Designing an antibody Fv against translation initiation factor IF-1

The target is translation initiation factor IF-1 from Myxococcota: MSTRKRRPGGRRKKKKKKRKDFDGPQEQRDDHIKLEGVVTNVFAGGQFEVETDAGTKVRAQLCGRMRKFRIRVILGDRVTVALSPYDLTHGMIVYRAK

The starting VH and VL, each numbered sequentially: VH: QVQLQESGPGLVKPSETLSLTCTVSGGSSSRVVYPDGWIRQPPGKGLEWIGSIDKRGRTKYNPSLKSRVTISVDTSKNQFSLKMNSMTAADTAVYYCARREIIVFYYPGKQILILKMYWGQGTLVTVSS VL: QSALTQPPSVSGAPGQRVAISCTGSSAKSGFGNPVHWYQQLPRTAPKLLIYGNKLRPSGVPDRFSGSQSGTSASLVITGLQPEDEADYFCQSYDRSLEAMVFGTGTKVTVL

Structure prediction before any mutation:
Amino acid sequence: MSTRKRRPGGRRKKKKKKRKDFDGPQEQRDDHIKLEGVVTNVFAGGQFEVETDAGTKVRAQLCGRMRKFRIRVILGDRVTVALSPYDLTHGMIVYRAK
Amino acid sequence: QVQLQESGPGLVKPSETLSLTCTVSGGSSSRVVYPDGWIRQPPGKGLEWIGSIDKRGRTKYNPSLKSRVTISVDTSKNQFSLKMNSMTAADTAVYYCARREIIVFYYPGKQILILKMYWGQGTLVTVSS
Amino acid sequence: QSALTQPPSVSGAPGQRVAISCTGSSAKSGFGNPVHWYQQLPRTAPKLLIYGNKLRPSGVPDRFSGSQSGTSASLVITGLQPEDEADYFCQSYDRSLEAMVFGTGTKVTVL
């Protein structure tokens, strides 16, 4: 029922700032698989290679929230990737470990 | 254990709409990520994916069939369905519903990804006048 | 049309090794979509035999193995048994089509 597109109605922000639901990627879905891993390569265009703890390689980009808050990810960082159940080879980095 | 059962008519007239329902029993853990889908097999031939739907209702369709296929889900009844318009004799096939479960086990320094696939028994749909 | 090509049939005597190719996959080391294999016994639904190129589900004998290299994947059956006579299908995901794609199917005959 809930749309993938953002709300078409609701012009006014009556009480407070925007909700957490940005117009970017849907990185926080409960229907995605999350794997932890290490960034093993950094590509142009904000693309990363992550070797997951499951022994797979994933090509990923930062989720919209991380890009909005300018979270930096570099080679060797430990990250969490969110993957669609349809394609386990591409996804989003949704978390960087401290 | 998850079980799937197709239901619907076995005979459809040309140009009419096929409507099938898959009932899922046995349930999955809330932490298991799965899409449900429809796959068909003409007699004596190979498997053709029709489309899939996730528990949030997002669909993917075989591009060659997309214009006449609708898949929907009713989570309150543990069911998902297929409608296929404009049926022809070429659509005669066994129709399977299926659930693909993806499970991740988390251990210190290790993750194990398990894929499970559950199929219904299949239902033959014949398109004939 | 199928994006994955398999030989129509292969055969072997009991105890021998047979291999089934699956070509046209976009699978590459690390970034290609994995290939899955299904066994279909006569008049039954398919059963998952291999997933993620090479992993065996619980209950699948170790005489079944899978591999992938470049755009080609392979299912190997060693120690061929009479009960292995079945149809075998590979399956992958095509990112450009956003579609699950099956191979054309291979009938294994045990002589």
């Amino acid at each position: 029922m809930s749309t993938r597109k953002r709300r078409p109605g609701g012009r006014r922000k009556k009480k407070k700032k925007k909700r957490k639901d940005f117009d970017g990627p849907q990185e926080q879905r409960d229907d995605h698989i999350k794997l932890e891993g290490v960034v093993t390569n950094v590509f142009a265009g904000g693309q990363f290679e992550v070797e997951t703890d499951a022994g797979t390689k994933v090509r990923a980009q930062l989720c919209g929230r991380m890009r909005k808050f300018r979270i930096r990810v570099i080679l060797g960082d430990r990250v969490t990737v969110a993957l669609s159940p349809y394609d386990l080879t591409h996804g989003m980095i949704v978390y960087r470990a401290k | 254990q998850v079980q799937l059962q197709e239901s619907g008519p076995g005979l459809v007239k040309p140009s009419e709409t096929l409507s099938l329902t898959c009932t899922v029993s046995g349930g999955s853990s809330s932490r298991v990520v799965y899409p449900d889908g429809w796959i068909r097999q003409p007699p004596g031939k190979g498997l053709e994916w029709i489309g899939s739907i996730d528990k949030r209702g997002r669909t993917k369709y075989n591009p060659s069939l997309k214009s006449r296929v609708t898949i929907s889900v009713d989570t309150s009844k543990n069911q998902f369905s297929l409608k296929m318009n404009s049926m022809t004799a070429a659509d005669t096939a066994v129709y399977y519903c299926a659930r693909r479960e993806i499970i991740v086990f988390y251990y210190p320094g290790k993750q194990i990804l398990i894929l499970k696939m559950y199929w219904g028994q299949g239902t033959l749909v014949t398109v004939s006048s | 049309q199928s994006a994955l090509t398999q030989p129509p049939s292969v055969s072997g005597a009991p105890g021998q090794r047979v291999a089934i190719s699956c070509t046209g996959s976009s699978a590459k080391s690390g970034f290609g979509n994995p290939v899955h294999w299904y066994q279909q016994l006569p008049r039954t639904a398919p059963k998952l035999l291999i997933y993620g190129n090479k992993l065996r589900p619980s209950g699948v004998p170790d005489r079944f193995s899978g591999s992938q290299s470049g755009t080609s994947a392979s299912l190997v059956i060693t120690g061929l048994q009479p009960e292995d006579e079945a149809d075998y299908f590979c399956q992958s995901y095509d990112r450009s089509l956003e579609a699950m794609v099956f191979g054309t199917g291979t009938k294994v005959t045990v002589l």

All structures and outcomes here come from computational prediction, not from experiment.

Trial 1. Problem: The starting design is the first baseline. VL R95 forms a salt bridge with target D87 and rests against H90, while VH R100 and G109 graze target P85 and D53. What follows from VL R95→G with VH R100→Q and G109→A? Solution: Binding is predicted to weaken sharply. The VH contacts stay marginal, but glycine loses the salt bridge and the H90 contact, a plausible cost that cannot be separated from the other mutations.

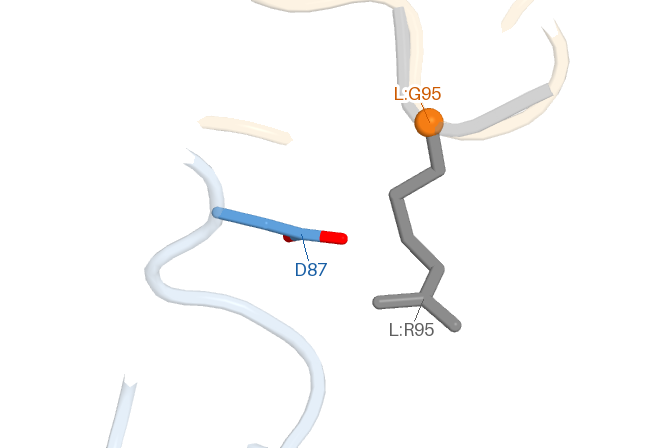
VL R95→G beside target D87, with the old side chain in gray, the new in orange and the target in blue. Dashes in these pictures mark polar contacts in a single prediction; only those that persist from model to model count as bonds in the text.

Trial 2. Problem: VH I102, in CDR-H3, lies against target I33 and P85. How does I102→F fare? Solution: It is predicted to strengthen binding and joins the baseline. The larger ring keeps both partners and probably covers this nonpolar patch more fully. VL N33 also gains a hydrogen bond to target D87, while VL R95 gives up its packing there.

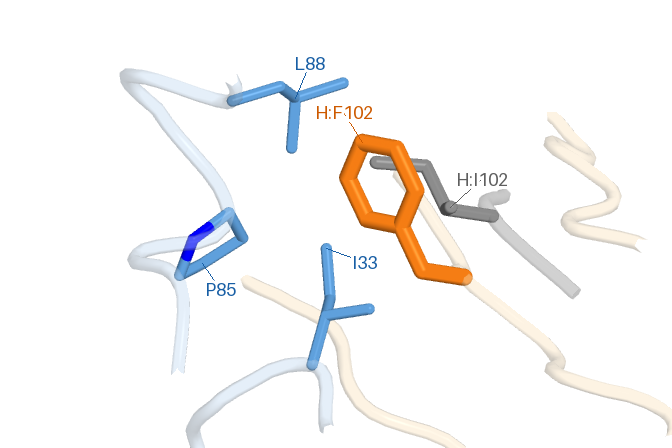
VH I102→F with target I33, P85 and L88.

Trial 3. Problem: VH R58 pairs with the charge of target D31; VH R100 brushes target P85, and VH L113 brushes target I33 and L88. What do R58→H, R100→K and L113→S do together? Solution: The calculation strongly disfavors them. It finds no reliable binding arrangement, so contacts cannot identify the cause.

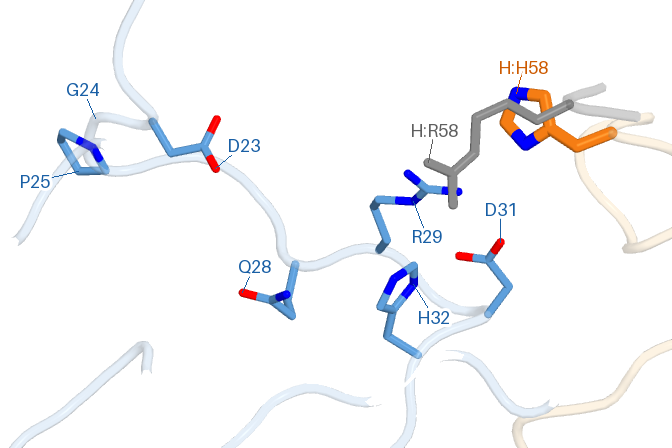
VH R58→H near target Q28, R29 and D31.

Trial 4. Problem: VH S52 sits against target Y86, VH K110 skims target D53, and VL R95 engages target D87 and H90. What comes of VH S52→T and K110→S with VL R95→K? Solution: The set is expected to hurt badly. Yet lysine keeps both interactions, and threonine adds a hydrogen bond to target Y86. VH R58 now approaches the similarly charged target R29, but the contacts offer no clear explanation.

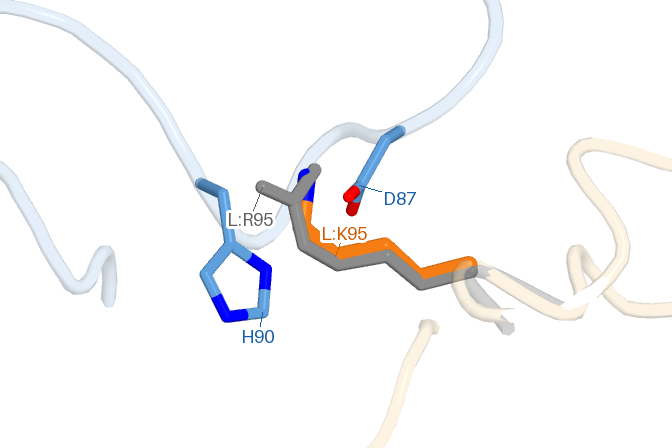
VL R95→K with target D87 and H90.

Trial 5. Problem: VH F102 covers target I33 and P85, and VL Y93, in CDR-L3, meets target Y86 and D87. What happens with VH F102→A and VL Y93→F? Solution: The pair is predicted to be highly deleterious. The binder shifts, A102 loses target P85, F93 loses target Y86, and VL N33 loses its bond to target D87. Trimming both side chains may leave this loop poorly supported.

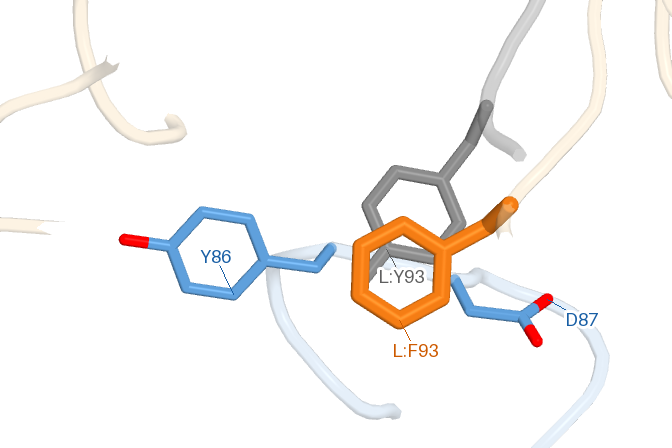
VL Y93→F with target Y86 and D87.

Trial 6. Problem: What if VL Y93→F, again beside target Y86 and D87, comes with VH R100→L, where arginine just reaches target P85? Solution: Predicted binding is again much weaker. F93 keeps both partners, while L100 has no consistent contact. Either the tyrosine hydroxyl or the arginine may matter in a way the contacts do not show.

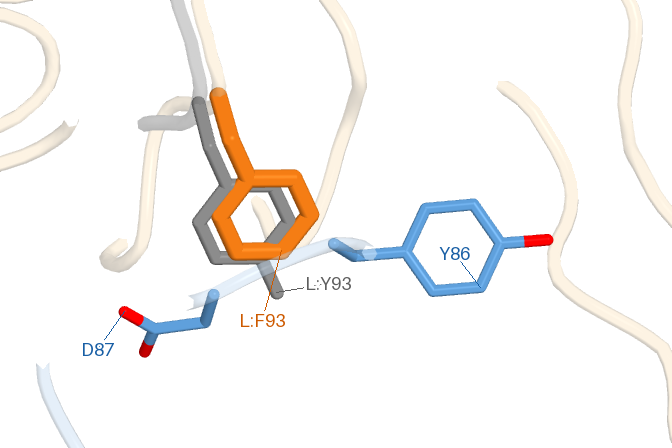
VL Y93→F next to target Y86 and D87.

Trial 7. Problem: In CDR-H2, VH D54 is near the negative charge of target D31, VH K55 grazes target D30, and VH K60 leans on target Y86. How do D54→T, K55→L and K60→R compare with the baseline? Solution: They are predicted to be neutral and are not kept. T54 hydrogen-bonds to target D31 and contacts Y86, while L55 and R60 keep their predecessors' partners. Any relief of repulsion may be offset by the other mutations.

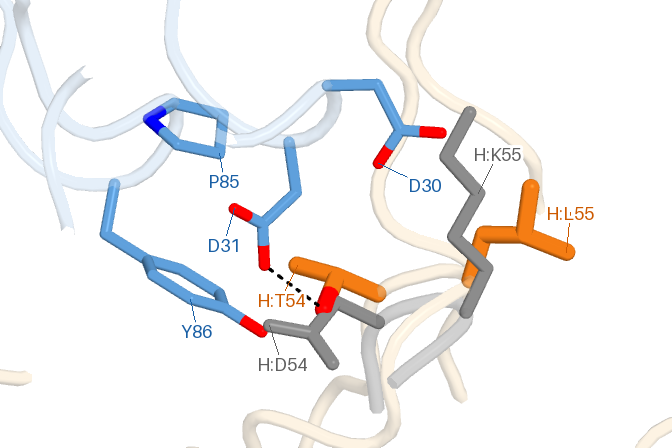
VH D54→T and K55→L with target D30, D31 and Y86.

Trial 8. Problem: VH D54 still faces target D31, and VL Y93 lies along target Y86 and D87. What about VH D54→N with VL Y93→W? Solution: The calculation favors the pair, and both enter the baseline. Asparagine trades repulsion for a hydrogen bond to target D31, tryptophan offers the same partners a broader ring, and VH R100 now packs against target Y86. Either mutation could contribute, though a similar hydrogen bond brought no net gain in trial 7.

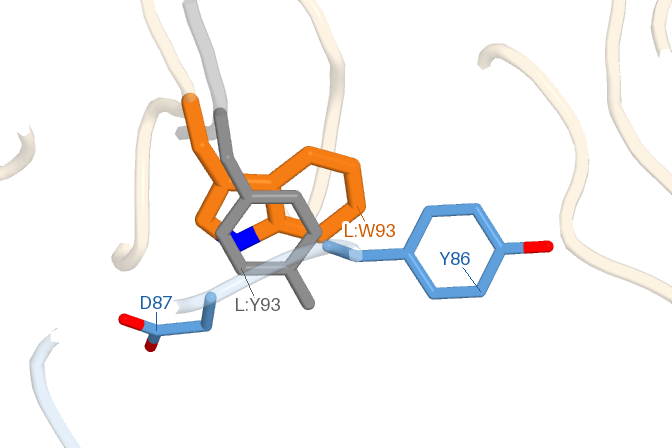
VL Y93→W with target Y86 and D87.

Trial 9. Problem: VH S52 contacts target Y86, VH I53 just reaches it, and VH L113 skims target I33. What results from S52→A, I53→Y and L113→A? Solution: They are expected to hurt considerably. A52 and Y53 touch the target much as before, but A113 loses contact, and VH R100 loses both target Y86 and a hydrogen bond to the P85 backbone. The cause may be an indirect change in the binder's loops.

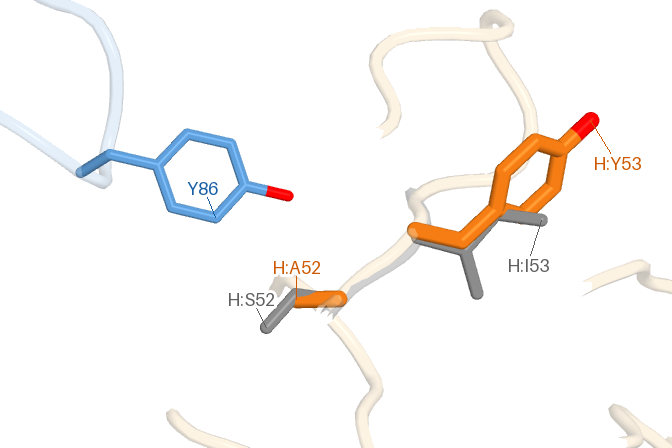
VH S52→A and I53→Y beside target Y86.

Trial 10. Problem: VH Q111 nestles against target L35, E36, D53 and A54, hydrogen-bonding to the backbones of E36 and D53. VL W93 lies on target Y86 and D87. What do VH Q111→F and VL W93→K do? Solution: They are predicted to weaken binding greatly, and no dependable complex emerges. Phenylalanine cannot make glutamine's side-chain hydrogen bonds and lysine lacks a ring, so either site could be responsible.

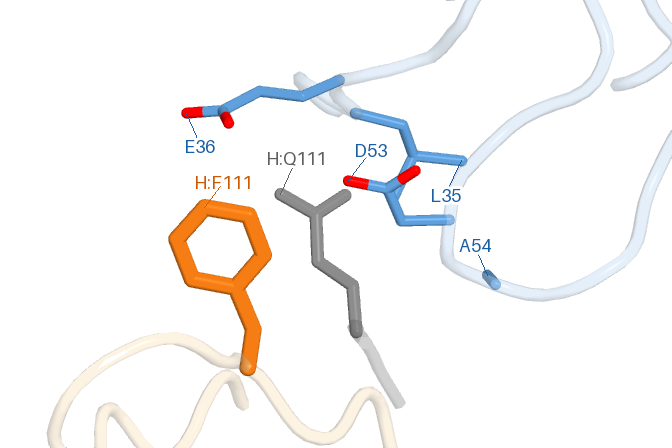
VH Q111→F with target L35, E36, D53 and A54.

Trial 11. Problem: VH P35 touches target P85 and Y86, VH F102 touches target I33 and P85, and VH V104 touches target L35. How do P35→Q, F102→D and V104→I fare? Solution: The calculation disfavors them. Q35 loses target P85 and D102 loses target I33, although I104 picks it up. VH K55 also loses a salt bridge to target D30. Polar side chains probably suit this hydrophobic patch poorly.

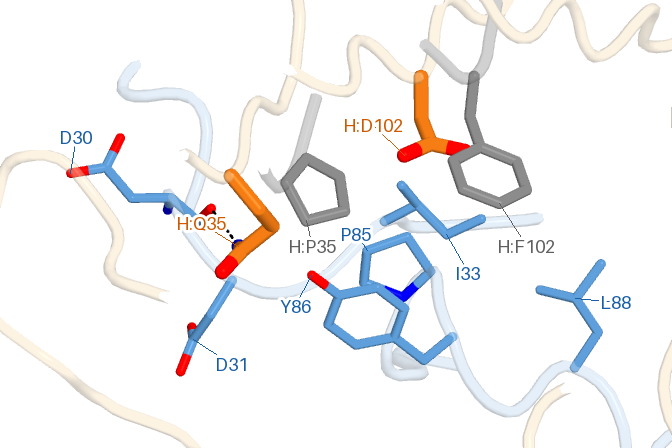
VH P35→Q and F102→D with target I33, P85 and Y86.

Trial 12. Problem: VH V32 brushes target D30. VH R56 forms a salt bridge with target D30, contacts Q28 and bonds to the E27 backbone. VL N33 hydrogen-bonds to target D87 and the L88 backbone, and contacts T89. What follows from VH V32→H and R56→Q with VL N33→R? Solution: Predicted binding hardly changes, and the baseline stays. H32 loses contact, while Q56 and R33 only skim the target. New packing by VL P34 on target T89 and VL R95 on target D87 may compensate.

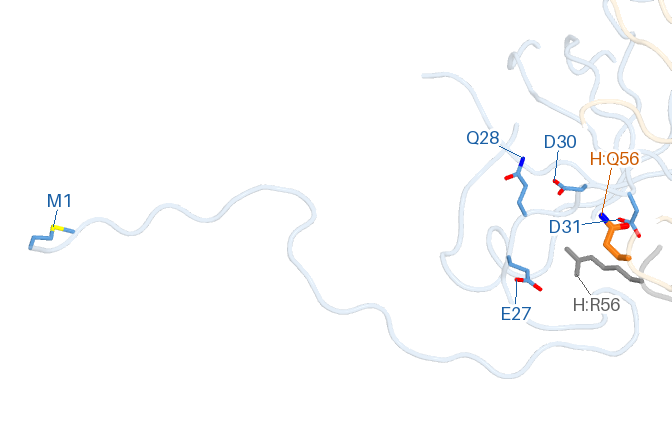
VH R56→Q with target E27, Q28, D30 and D31.

Trial 13. Problem: VH P35 rests on target P85 and Y86, VH R56 engages target E27, Q28 and D30, and VL M100 has no regular partner. What comes of VH P35→V and R56→Y with VL M100→H? Solution: The set is predicted to be beneficial and joins the baseline. V35 keeps proline's partners, Y56 hydrogen-bonds to target D30 and lies against D31, and H100 grazes target Y86. Valine's nonpolar shape and tyrosine's ring and hydroxyl may fit well enough to outweigh VH R100 losing its hold on target P85 and Y86, but no mutation is isolated.

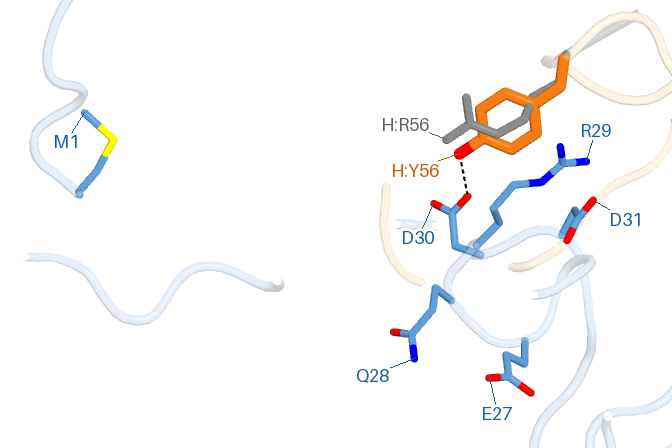
VH R56→Y with target E27, Q28, D30 and D31.

Trial 14. Problem: VH V33, in CDR-H1, contacts target D31, H32, I33 and P85. VL W93 meets target Y86 and D87, and VL H100 brushes that tyrosine. What about VH V33→R with VL W93→M and H100→L? Solution: A large loss of binding is predicted. R33 bonds to the backbone of target D30 and H32 but leaves P85. Neither M93 nor L100 holds target Y86, and VL N33 loses its bond to target D87. The new polar contacts apparently cannot replace the grip on this loop.

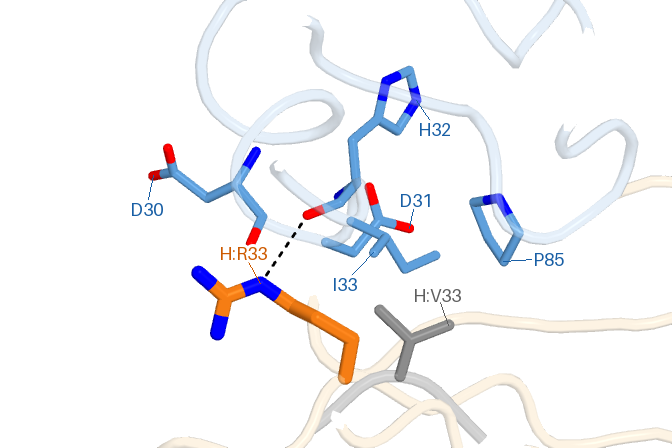
VH V33→R with target D30, D31, H32, I33 and P85.

Trial 15. Problem: VH F102 covers target I33, P85 and L88, VL G32 skims target T89, and VL W93 packs against target Y86 and D87. What do VH F102→Y, VL G32→L and VL W93→S do? Solution: They are expected to hurt. Y102 keeps its partners and bonds to the target P85 backbone, and L32 stays peripheral. S93 bonds to the target Y86 backbone but loses the packing, and VL N33 no longer bonds to target D87. The missing tryptophan ring is a likely cause.

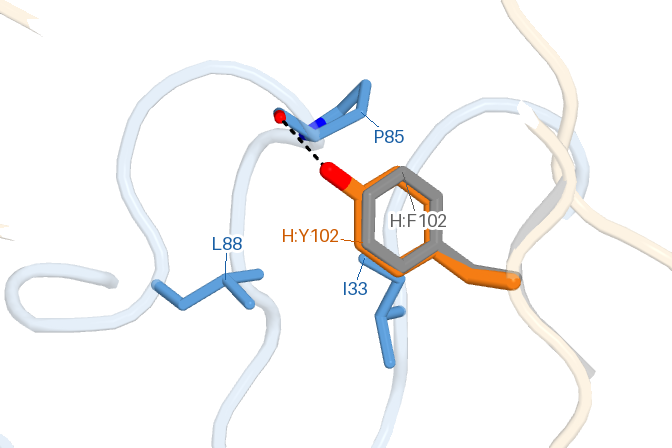
VH F102→Y with target I33, P85 and L88.

Trial 16. Problem: VH S30 makes no lasting contact, while VH I53 and VL G32 graze target Y86 and T89, respectively. How do VH S30→E, VH I53→T and VL G32→Y fare? Solution: The calculation is indifferent, and they are not kept. The new residues remain just as peripheral, which may explain the tolerance. Added contacts from VL G30 to target K57, and from VL F31 to target F43 and K57, bring no net benefit.

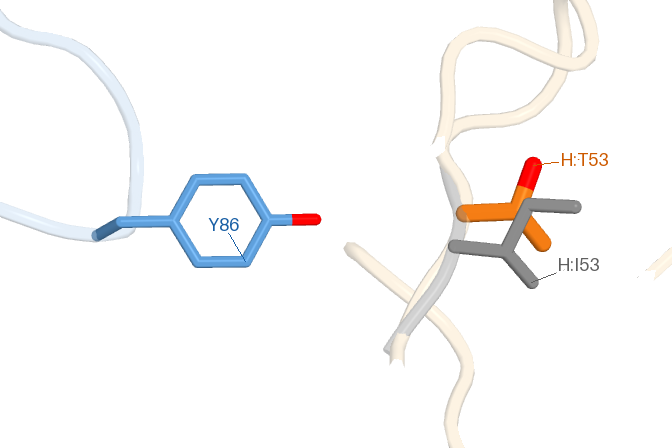
VH I53→T beside target Y86.

Trial 17. Problem: VH R58 now sits near the positive charge of target R29, and VH Y106 hydrogen-bonds to the target K34 backbone. What results from R58→S and Y106→R? Solution: The pair is predicted to be neutral, leaving the baseline unchanged. S58 loses contact, and R106 keeps the backbone bond. This suggests that the nearby charge costs little and that the bond does not require tyrosine.

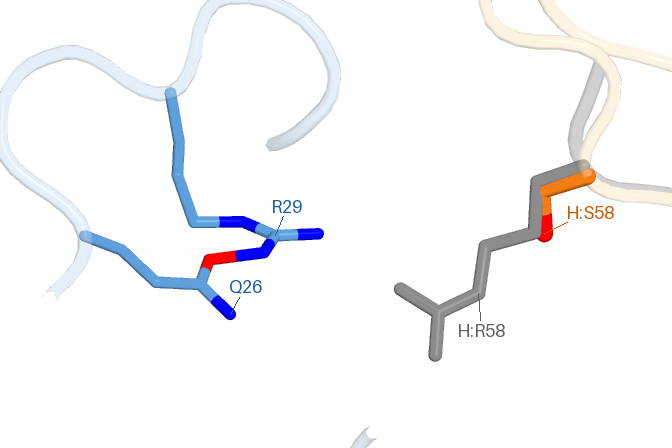
VH R58→S with target Q26 and R29.

The best design is the one from trial 13, carrying VH P35→V, D54→N, R56→Y and F102 in place of isoleucine, with VL Y93→W and M100→H. It has a confidently modelled interface and is predicted to bind far better than the start: VH: QVQLQESGPGLVKPSETLSLTCTVSGGSSSRVVYVDGWIRQPPGKGLEWIGSINKYGRTKYNPSLKSRVTISVDTSKNQFSLKMNSMTAADTAVYYCARREFIVFYYPGKQILILKMYWGQGTLVTVSS VL: QSALTQPPSVSGAPGQRVAISCTGSSAKSGFGNPVHWYQQLPRTAPKLLIYGNKLRPSGVPDRFSGSQSGTSASLVITGLQPEDEADYFCQSWDRSLEAHVFGTGTKVTVL

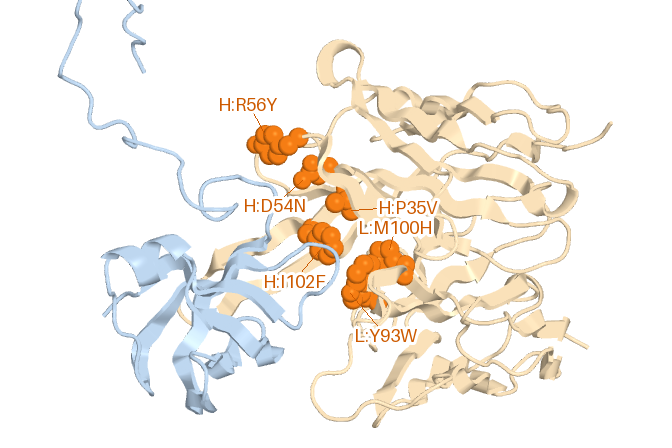
The final complex, with the target in pale blue, the binder in pale orange and side chains that differ from the start as orange spheres.

The predictions favor nonpolar cover for target I33, P85 and L88: a phenylalanine at VH 102, the only mutation tested alone, flanked by valines at VH 33 and 35. On the neighboring stretch of target loop, they favor a broad ring at VL 93 against Y86 and D87, and arginine at VL 95 against D87 and H90. Target D30 and D31 appear well served by neutral hydrogen-bond donors, VH Y56 and N54. The best design also keeps VH V104 on target L35 and VH Q111 bonded to the backbones of target E36 and D53.

The predictions argue against small or charged residues at VH 102, a charge at VH 33 and loss of the ring at VL 93. Every set replacing VH S52, VH R100 or VL R95 is also disfavored, although these warnings all rest on combined mutations. Extra hydrogen bonds do not reliably help, particularly when packing around target P85 and Y86 is lost.